Supplementary note: interface mutations in a nanobody against a glycolipid-binding domain-containing protein from Idiomarinaceae

The target, a glycolipid-binding domain-containing protein from Idiomarinaceae, poses a mixed chemical problem at this site. Acidic residues (Glu13, Glu39, Glu130) lie around the basic Arg129, while Trp127, Tyr152, Phe159 and Trp178 offer aromatic surface interspersed with polar groups such as Asn154 and Ser157. A binder has to satisfy charge, hydrogen bonding and packing together. All structures and outcomes here are computed by a structure prediction model, and none has been confirmed by experiment.

Target sequence: MNFIAEARWRSKELNSTENCQLIRQQNQWLLRGDVTIVESSKSVQWVYQIVCSNSWHTQEVRLQQSTMFPITFSRTNDGKWYKNRVYLPYLDGAHDIDLGFTPATNTLPIRRQQPKINDTMVCHAAWLRENDCSILPVEQYYTRLGDNLYEYHNPTSGFRTQLEVDKHGLVKDYGDIWFSE

The binder is a nanobody, numbered sequentially along its chain rather than by an antibody scheme.

Starting nanobody sequence: QVQLQESGGGLEQAGDSLRLSCAASGLTVSTNPMGWFRQAPGKEREFVAYIRASGGSTYYTNSVKGRFTISRDNAKNTVYLQMNSLKPEDTAVYYCARALHPDHAHDVEDAKYWGQGTQVTVSS

Folding the sequences together gives this model.
């Protein structure tokens, strides 16, 4: 287990703070994070761990919201997704987990596809809906604008923004939503 | 406890204007992304407009773009929906909610703290 990098994020939009670690573990990449979201007089904590292959294919995602039961997602080598060991056939063809409460998962398609400057890549993601922890397929587009700069576009929502990342693909600035502390 | 209260609905003629208000308590509208949604008779609730917490950027569903404006008054802790050039198809119950992420603002299931709604009826 070898520590590679750490990111600290804050979001005014989500009212959150986060610590995330990038770890090298034998033939795997590991992202693990701790997110605190403050709502009025309450706080919600998310703890996550994402295990990827050496080539950045998602293998396992473990999530826990505050004191609730942990949820495990897994993706087999042939691209089948499971939630707590239950097969989810509607996610066939999705490659990357997208945890909507953190910018950590934006690293996944960037590192997996390694687009050249001016290339636009299509990303089929398994998106976690934060409110009820359901998961559904979404189509996302990333255009690499420079060494550390991407444009993100979701045509379903119409949302478009820019991402600045570090040399590891960890977000530094996500369109005024998340910024590095 | 978060409470959102919509008001300002009513019966209007096509082409008229109307402003809806959403008064918030237990939640600060200047630091939370907020949205307006609507539900026409026999239809599912749909996204109308969204205002970001930071920067105040706004997003609109295509059928209202150019006619509706979402805004907020931080001193009154209130979100508004200015509806101009009303059409009969704008007839619906209008709801205010806290939205989460602008990338998912259209997703009704990801919104929180729904108000009770206010009826808008537009006759031709």
């Amino acid at each position: 287990m070898n520590f590679i990098a750490e990111a600290r994020w804050r979001s005014k939009e989500l009212n959150s703070t986060e610590n995330c670690q990038l770890i090298r573990q034998q033939n795997q990449w590991l992202l693990r994070g701790d997110v605190t979201i403050v709502e009025s007089s309450k706080s919600v904590q998310w703890v996550y761990q994402i295990v990827c292959s050496n080539s950045w294919h998602t293998q396992e995602v473990r999530l826990q919201q505050s004191t609730m039961f942990p949820i495990t997602f897994s993706r087999t080598n042939d691209g089948k997704w499971y939630k707590n060991r239950v097969y989810l056939p509607y996610l066939d063809g999705a490659h990357d987990i997208d945890l909507g409460f953190t910018p950590a998962t934006n690293t996944l398609p960037i590192r997996r596809q390694q687009p050249k400057i001016n290339d636009t890549m299509v990303c089929h993601a398994a998106w976690l809906r934060e409110n009820d922890c359901s998961i559904l397929p979404v189509e996302q587009y990333y255009t690499r604008l420079g060494d550390n700069l991407y444009e993100y576009h979701n045509p379903t929502s119409g949302f478009r923004t820019q991402l600045e990342v570090d040399k590891h693909g960890l977000v530094k600035d996500y369109g005024d939503i998340w910024f590095s502390e | 406890q978060v409470q959102l209260q919509e008001s300002g609905g009513g019966l209007e003629q096509a082409g008229d204007s109307l402003r809806l208000s959403c008064a918030a308590s237990g939640l600060t509208v200047s630091t939370n992304p907020m949205g307006w949604f609507r539900q026409a008779p026999g239809k599912e609730r749909e996204f109308v407009a969204y205002i970001r917490a930071s920067g105040g950027s706004t997003y609109y569903t295509n059928s209202v773009k150019g006619r509706f404006t979402i805004s907020r008054d931080n001193a009154k802790n209130t979100v508004y929906l200015q509806m101009n050039s009303l059409k009969p198809e704008d007839t619906a119950v209008y709801y205010c909610a806290r939205a989460l992420h602008p990338d998912h603002a259209h997703d009704v299931e990801d919104a929180k703290y729904w108000g009770q709604g206010t009826q808008v009826t537009v006759s031709s």

In the starting model, CDR2 meets Glu13, chiefly through a salt bridge from Arg52. CDR3 covers most of the remaining site: Asp103 hydrogen-bonds to Tyr152, Asn154 and Ser157, Asp107 pairs with Arg129, and Lys112 pairs with Glu39. Each variant below is compared with the parent, the best design so far.

If H104F + A111S goes ahead, the parent is expected to remain the better binder of the target. Both mutations are in CDR3. His104 packs on target Trp127 and hydrogen-bonds to it; Phe104 keeps the packing but cannot form the side-chain hydrogen bond, which may account for the loss. Ser111 gains a backbone hydrogen bond to Asn131, evidently without compensating. The parent is unchanged.

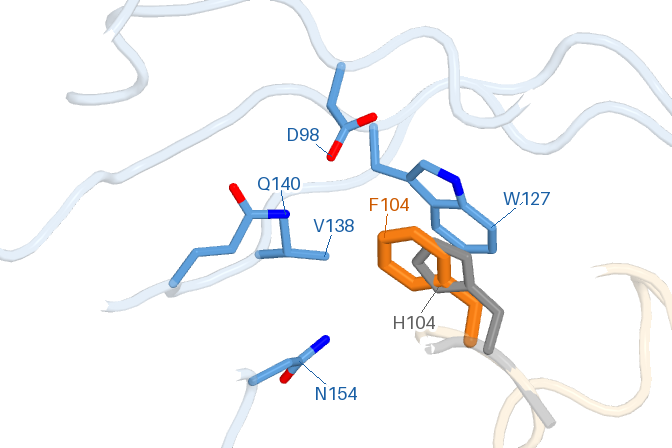
Close-up of H104F near target residues Trp127, Asp98 and Gln140, with the old side chain in gray, the new one in orange and the target's residues in blue. The close-ups each come from a single predicted structure, whose polar contacts are dashed; some don't hold up in repeat predictions, and the text doesn't count them.

Against the parent, L27N + P102G likely loses on binding, and by a large margin. Leu27, in CDR1, makes only slight contact with target Ser40, whereas Pro102, in CDR3, packs on Phe159 and Ile177. Glycine has no side chain to fill that nonpolar contact, a plausible cause, but the model settles on no reliable pose and the two mutations are not separated. The parent stays.

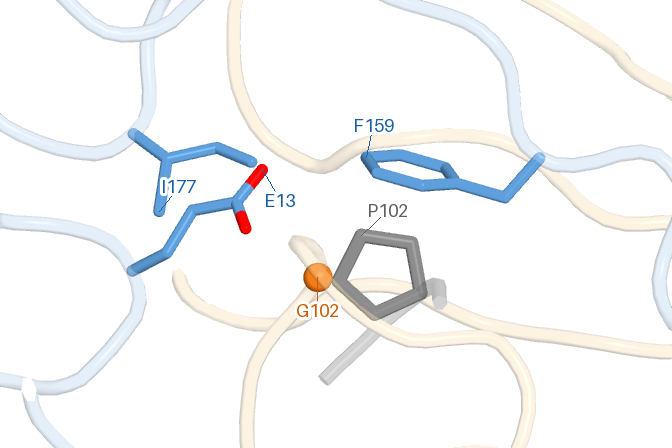
Close-up of P102G, with target residues Phe159, Ile177 and Glu13.

The H104Y + E109G variant shows essentially unchanged predicted binding. Tyr104 still packs on Trp127 and exchanges the histidine's hydrogen bond there for bonds to Asp98 and Gln140. Gly109 loses the packing of Glu109 on Arg129 but keeps the backbone hydrogen bond to Asn131. The new polar contacts may offset the lost ones. The parent is retained.

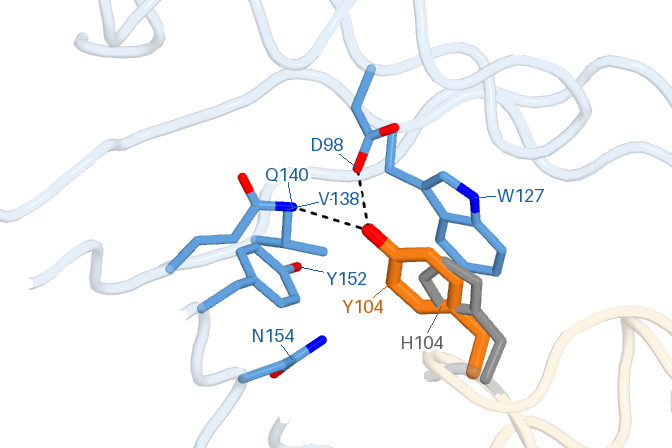
Close-up of H104Y, with target residues Trp127, Asp98 and Gln140.

Computationally, the binder carrying G26H + Y50H + R52K binds comparably to the parent. In CDR1, His26 loses a backbone hydrogen bond to Ser40; in CDR2, His50 loses the tyrosine's hydrogen bond to Glu13. Lys52 still packs on Glu13, but without the salt bridge modeled for arginine, and its side chain now bonds to the backbone of Asp176 instead of Gly175. The contacts alone do not explain why these losses cost so little. The parent is not replaced.

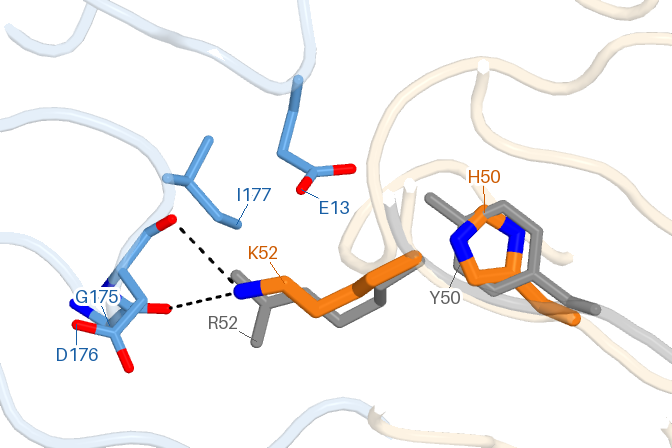
Close-up of R52K and Y50H, with target residues Glu13, Gly175 and Asp176.

As far as predicted binding goes, H101G + H106L is strongly detrimental. Both histidines are in CDR3: His101 packs on target Trp178, and His106 packs on Thr156 and Ser157. Gly101 removes a side chain from the aromatic contact, and Leu106 puts a nonpolar group beside polar residues. Either could contribute, but no dependable pose emerges to show which. The parent carries on.

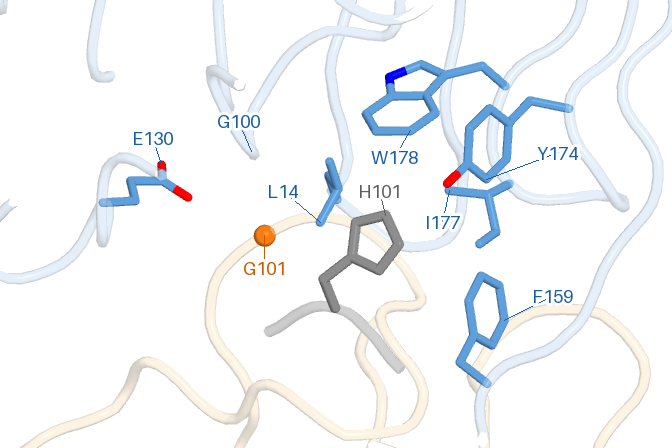
Close-up of H101G, laid onto the parent's pose, with target residues Trp178, Phe159 and Ile177.

S54Y + E109D vs. the parent (predicted binding): advantage to the variant. Ser54, in CDR2, offers only a backbone hydrogen bond to Glu13; Tyr54 instead packs on Lys12 and Glu13. In CDR3, Asp109 keeps the negative charge, the packing on Arg129 and the backbone bond to Asn131. The larger contact surface of tyrosine may help, although Tyr50 loses its bond to Glu13 and the two mutations are not tested apart. The parent now carries Tyr54 and Asp109.

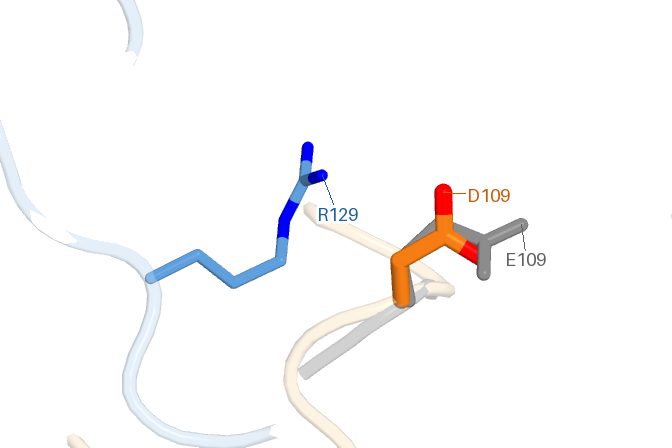
Close-up of E109D beside target residue Arg129.

If R52L + D103G goes ahead, the parent is expected to be much the better binder of the target. Leu52 packs on Glu13 but, being uncharged, loses arginine's salt bridge. Gly103 loses every hydrogen bond that Asp103 makes to Tyr152, Asn154 and Ser157, leaving a slight contact with Phe159. The whole pose shifts, consistent with the loss of polar anchors at two places, though their shares cannot be divided. The parent holds.

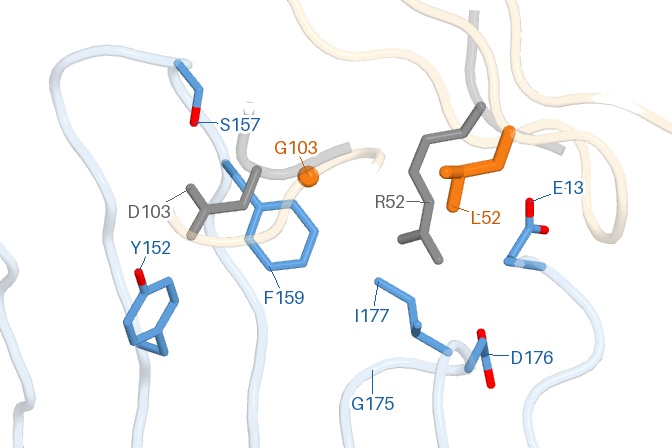
Close-up of D103G and R52L, with target residues Glu13, Tyr152, Ser157 and Phe159.

Against the parent, Y54S + D103A + A111V likely loses on binding, again by a large margin. Ser54 gives up the packing on Lys12 and Glu13. Ala103 still packs on Tyr152 and Phe159 and forms backbone hydrogen bonds to Asn154 and Ser157, but the carboxylate's side-chain bonds are gone. Val111 keeps its backbone bond to Asn131. The missing polar side chain at 103 and the missing aromatic at 54 are both candidate causes. The parent is kept.

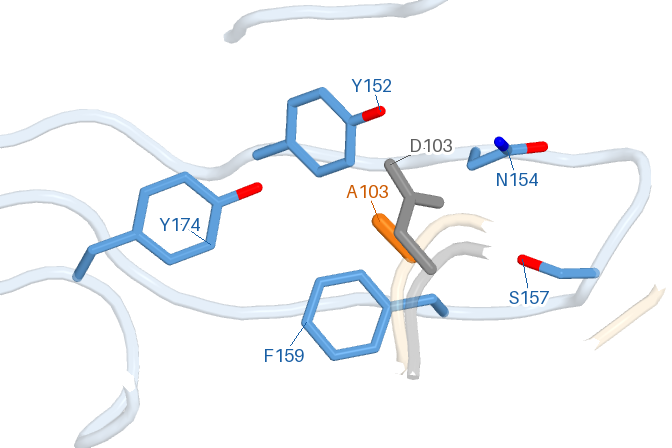
Close-up of D103A, with target residues Tyr152, Asn154, Ser157 and Phe159.

The P33L + H104F + K112R variant shows better predicted binding. Leu33, in CDR1, touches Glu13 as slightly as Pro33 did. Phe104 retains packing on Trp127 without histidine's hydrogen bond. Arg112 adds a salt bridge with Glu130 to the one with Glu39, and a hydrogen bond to Asn131. The extra charge pairing is a likely contributor, but the mutations arrive together. H104F was also part of a weaker variant, so its effect depends on its companions or surroundings. All three mutations enter the parent.

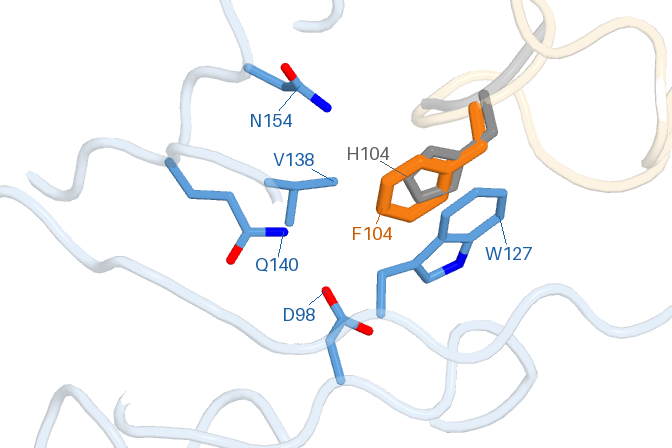
Close-up of H104F in the later parent, with target residues Trp127, Asp98 and Gln140.

Computationally, the binder carrying H106Y + A111S binds favorably compared with the parent. Tyr106 packs on Thr156 and Ser157 as histidine did, and Ser111 keeps the backbone hydrogen bond to Asn131. Nearby, Asp103 regains its side-chain bond to Ser157, while His101 moves its packing from Leu14 and Trp178 to Phe159. The larger aromatic ring at 106 may support this arrangement, though the direct contacts hardly change. Tyr106 and Ser111 join the parent.

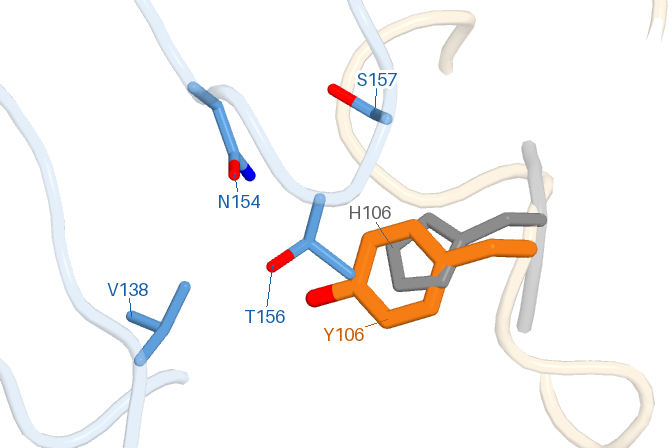
Close-up of H106Y, with target residues Thr156, Ser157 and Asn154.

As far as predicted binding goes, L33R + Y113W is strongly detrimental. Arg33 gains a salt bridge with Glu13, an apparently sensible pairing. In CDR3, however, Trp113 loses the hydrogen bond and packing that Tyr113 makes with Glu39. Ala53 also loses its backbone bond to Glu13. One new charge pair evidently does not repay these losses, though the contacts do not fully explain their size. The parent is unaltered.

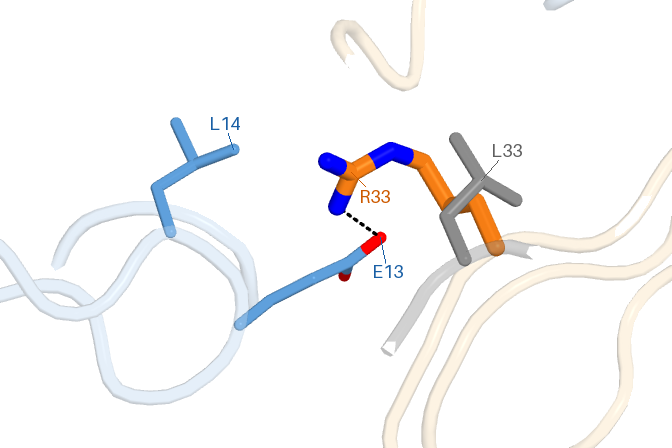
Close-up of L33R, with target residues Glu13 and Leu14.

H101V + Y113E vs. the parent (predicted binding): large advantage to the parent. His101 packs on Phe159, and Tyr113 packs on and hydrogen-bonds to Glu39. Val101 is not aromatic, and Glu113 would bring a negative charge toward an acidic residue, a likely source of repulsion. With no trustworthy pose, neither effect can be isolated. The parent remains.

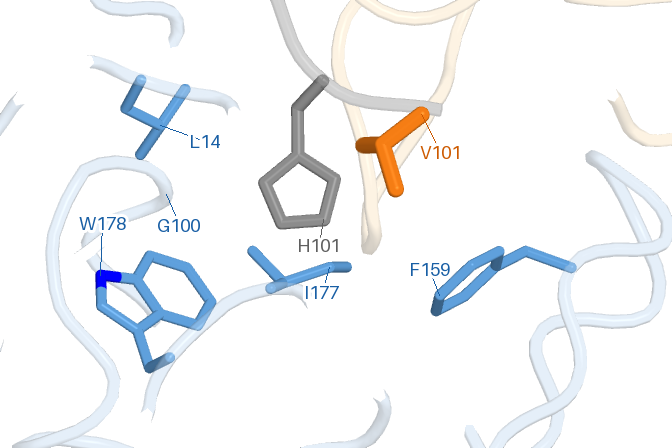
Close-up of H101V, with target residues Phe159, Trp178 and Ile177.

If D103Y + S111L goes ahead, the parent is expected to be by far the better binder of the target. Asp103 lies near the like-charged Asp98, yet it also bonds to Tyr152, Asn154 and Ser157. Tyr103 removes the repulsion but is much bulkier and may not fit the same space. Ser111 supplies a backbone bond to Asn131, and the model gives no clear placement for Leu111. The parent is carried on.

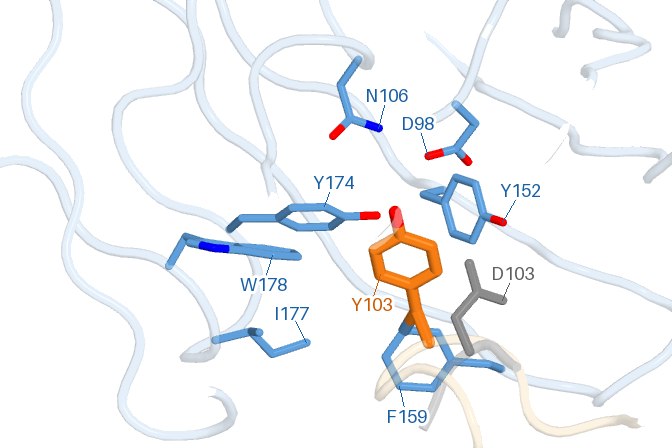
Close-up of D103Y, with target residues Asp98, Tyr152 and Phe159.

Against the parent, D103L + R112P likely loses on binding, also heavily. Leu103 cannot form aspartate's side-chain hydrogen bonds, and Pro112 cannot form arginine's salt bridges with Glu39 and Glu130. Both losses plausibly matter, but the predicted pose is too uncertain to weigh them. The parent persists.

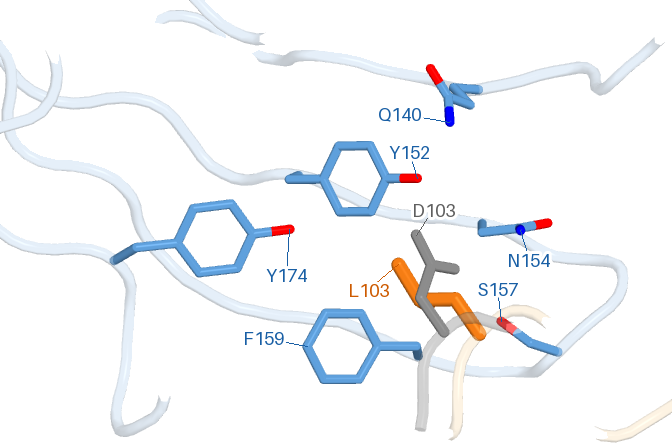
Close-up of D103L, laid onto the parent's pose, with target residues Tyr152, Asn154 and Ser157.

The D103A + D110N variant shows poorer predicted binding. Ala103 keeps its backbone bonds to Asn154 and Ser157 but loses the side-chain ones. Asn110, which is uncharged, still packs on Trp127 but no longer on Arg129, and loses its bond to the backbone of Glu130. Reduced polar and charge complementarity is a reasonable explanation. The parent therefore stands as the overall best, with S54Y, E109D, P33L, H104F, K112R, H106Y and A111S, and is predicted to be far better than the starting nanobody.

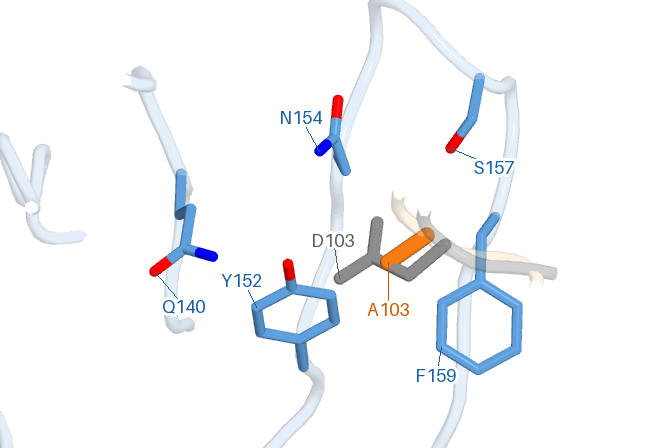
Close-up of D103A, with target residues Tyr152, Asn154, Ser157 and Phe159.

Final nanobody sequence: QVQLQESGGGLEQAGDSLRLSCAASGLTVSTNLMGWFRQAPGKEREFVAYIRAYGGSTYYTNSVKGRFTISRDNAKNTVYLQMNSLKPEDTAVYYCARALHPDFAYDVDDSRYWGQGTQVTVSS

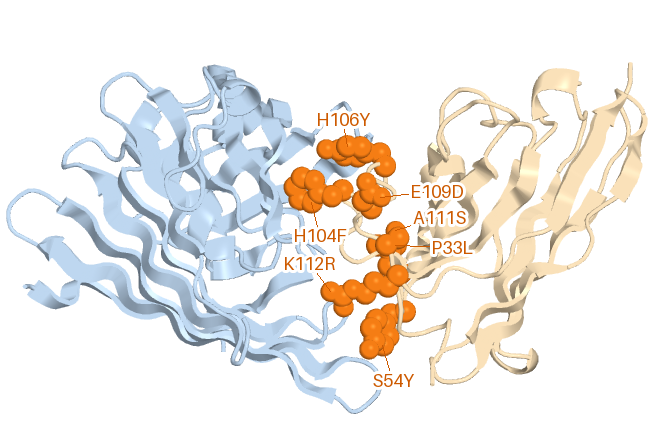
The whole final complex, with the target in pale blue, the binder in pale orange and the side chains that differ from the start as orange spheres.

Taken together, the predictions favor a binder that matches this target's charges and fills its aromatic surface. At 103, aspartate is favored: glycine, alanine, tyrosine and leucine all lose, though always alongside another mutation. At 112, a basic side chain suits Glu39 and Glu130, with arginine making more contacts than lysine. Arginine at 52 pairs with Glu13; lysine there appears tolerated, while leucine appears only in a much weaker variant. Acidic residues at 107, 109 and 110 face Arg129 or its neighbors, although glycine at 109 is tolerated beside Tyr104.

Aromatic side chains are favored at 54, 104 and 106, with the best choice at 104 dependent on context. Tyrosine at 113 serves Glu39, and His101 and Pro102 pack on the Phe159 region; every replacement tried at these three positions falls in a much weaker variant. At 111, serine appears in both better and worse variants, so its own value is unresolved. The predictions advise against stripping side chains from 101 to 103, placing negative charge beside Glu39, or trading CDR3 contacts for a single new salt bridge elsewhere.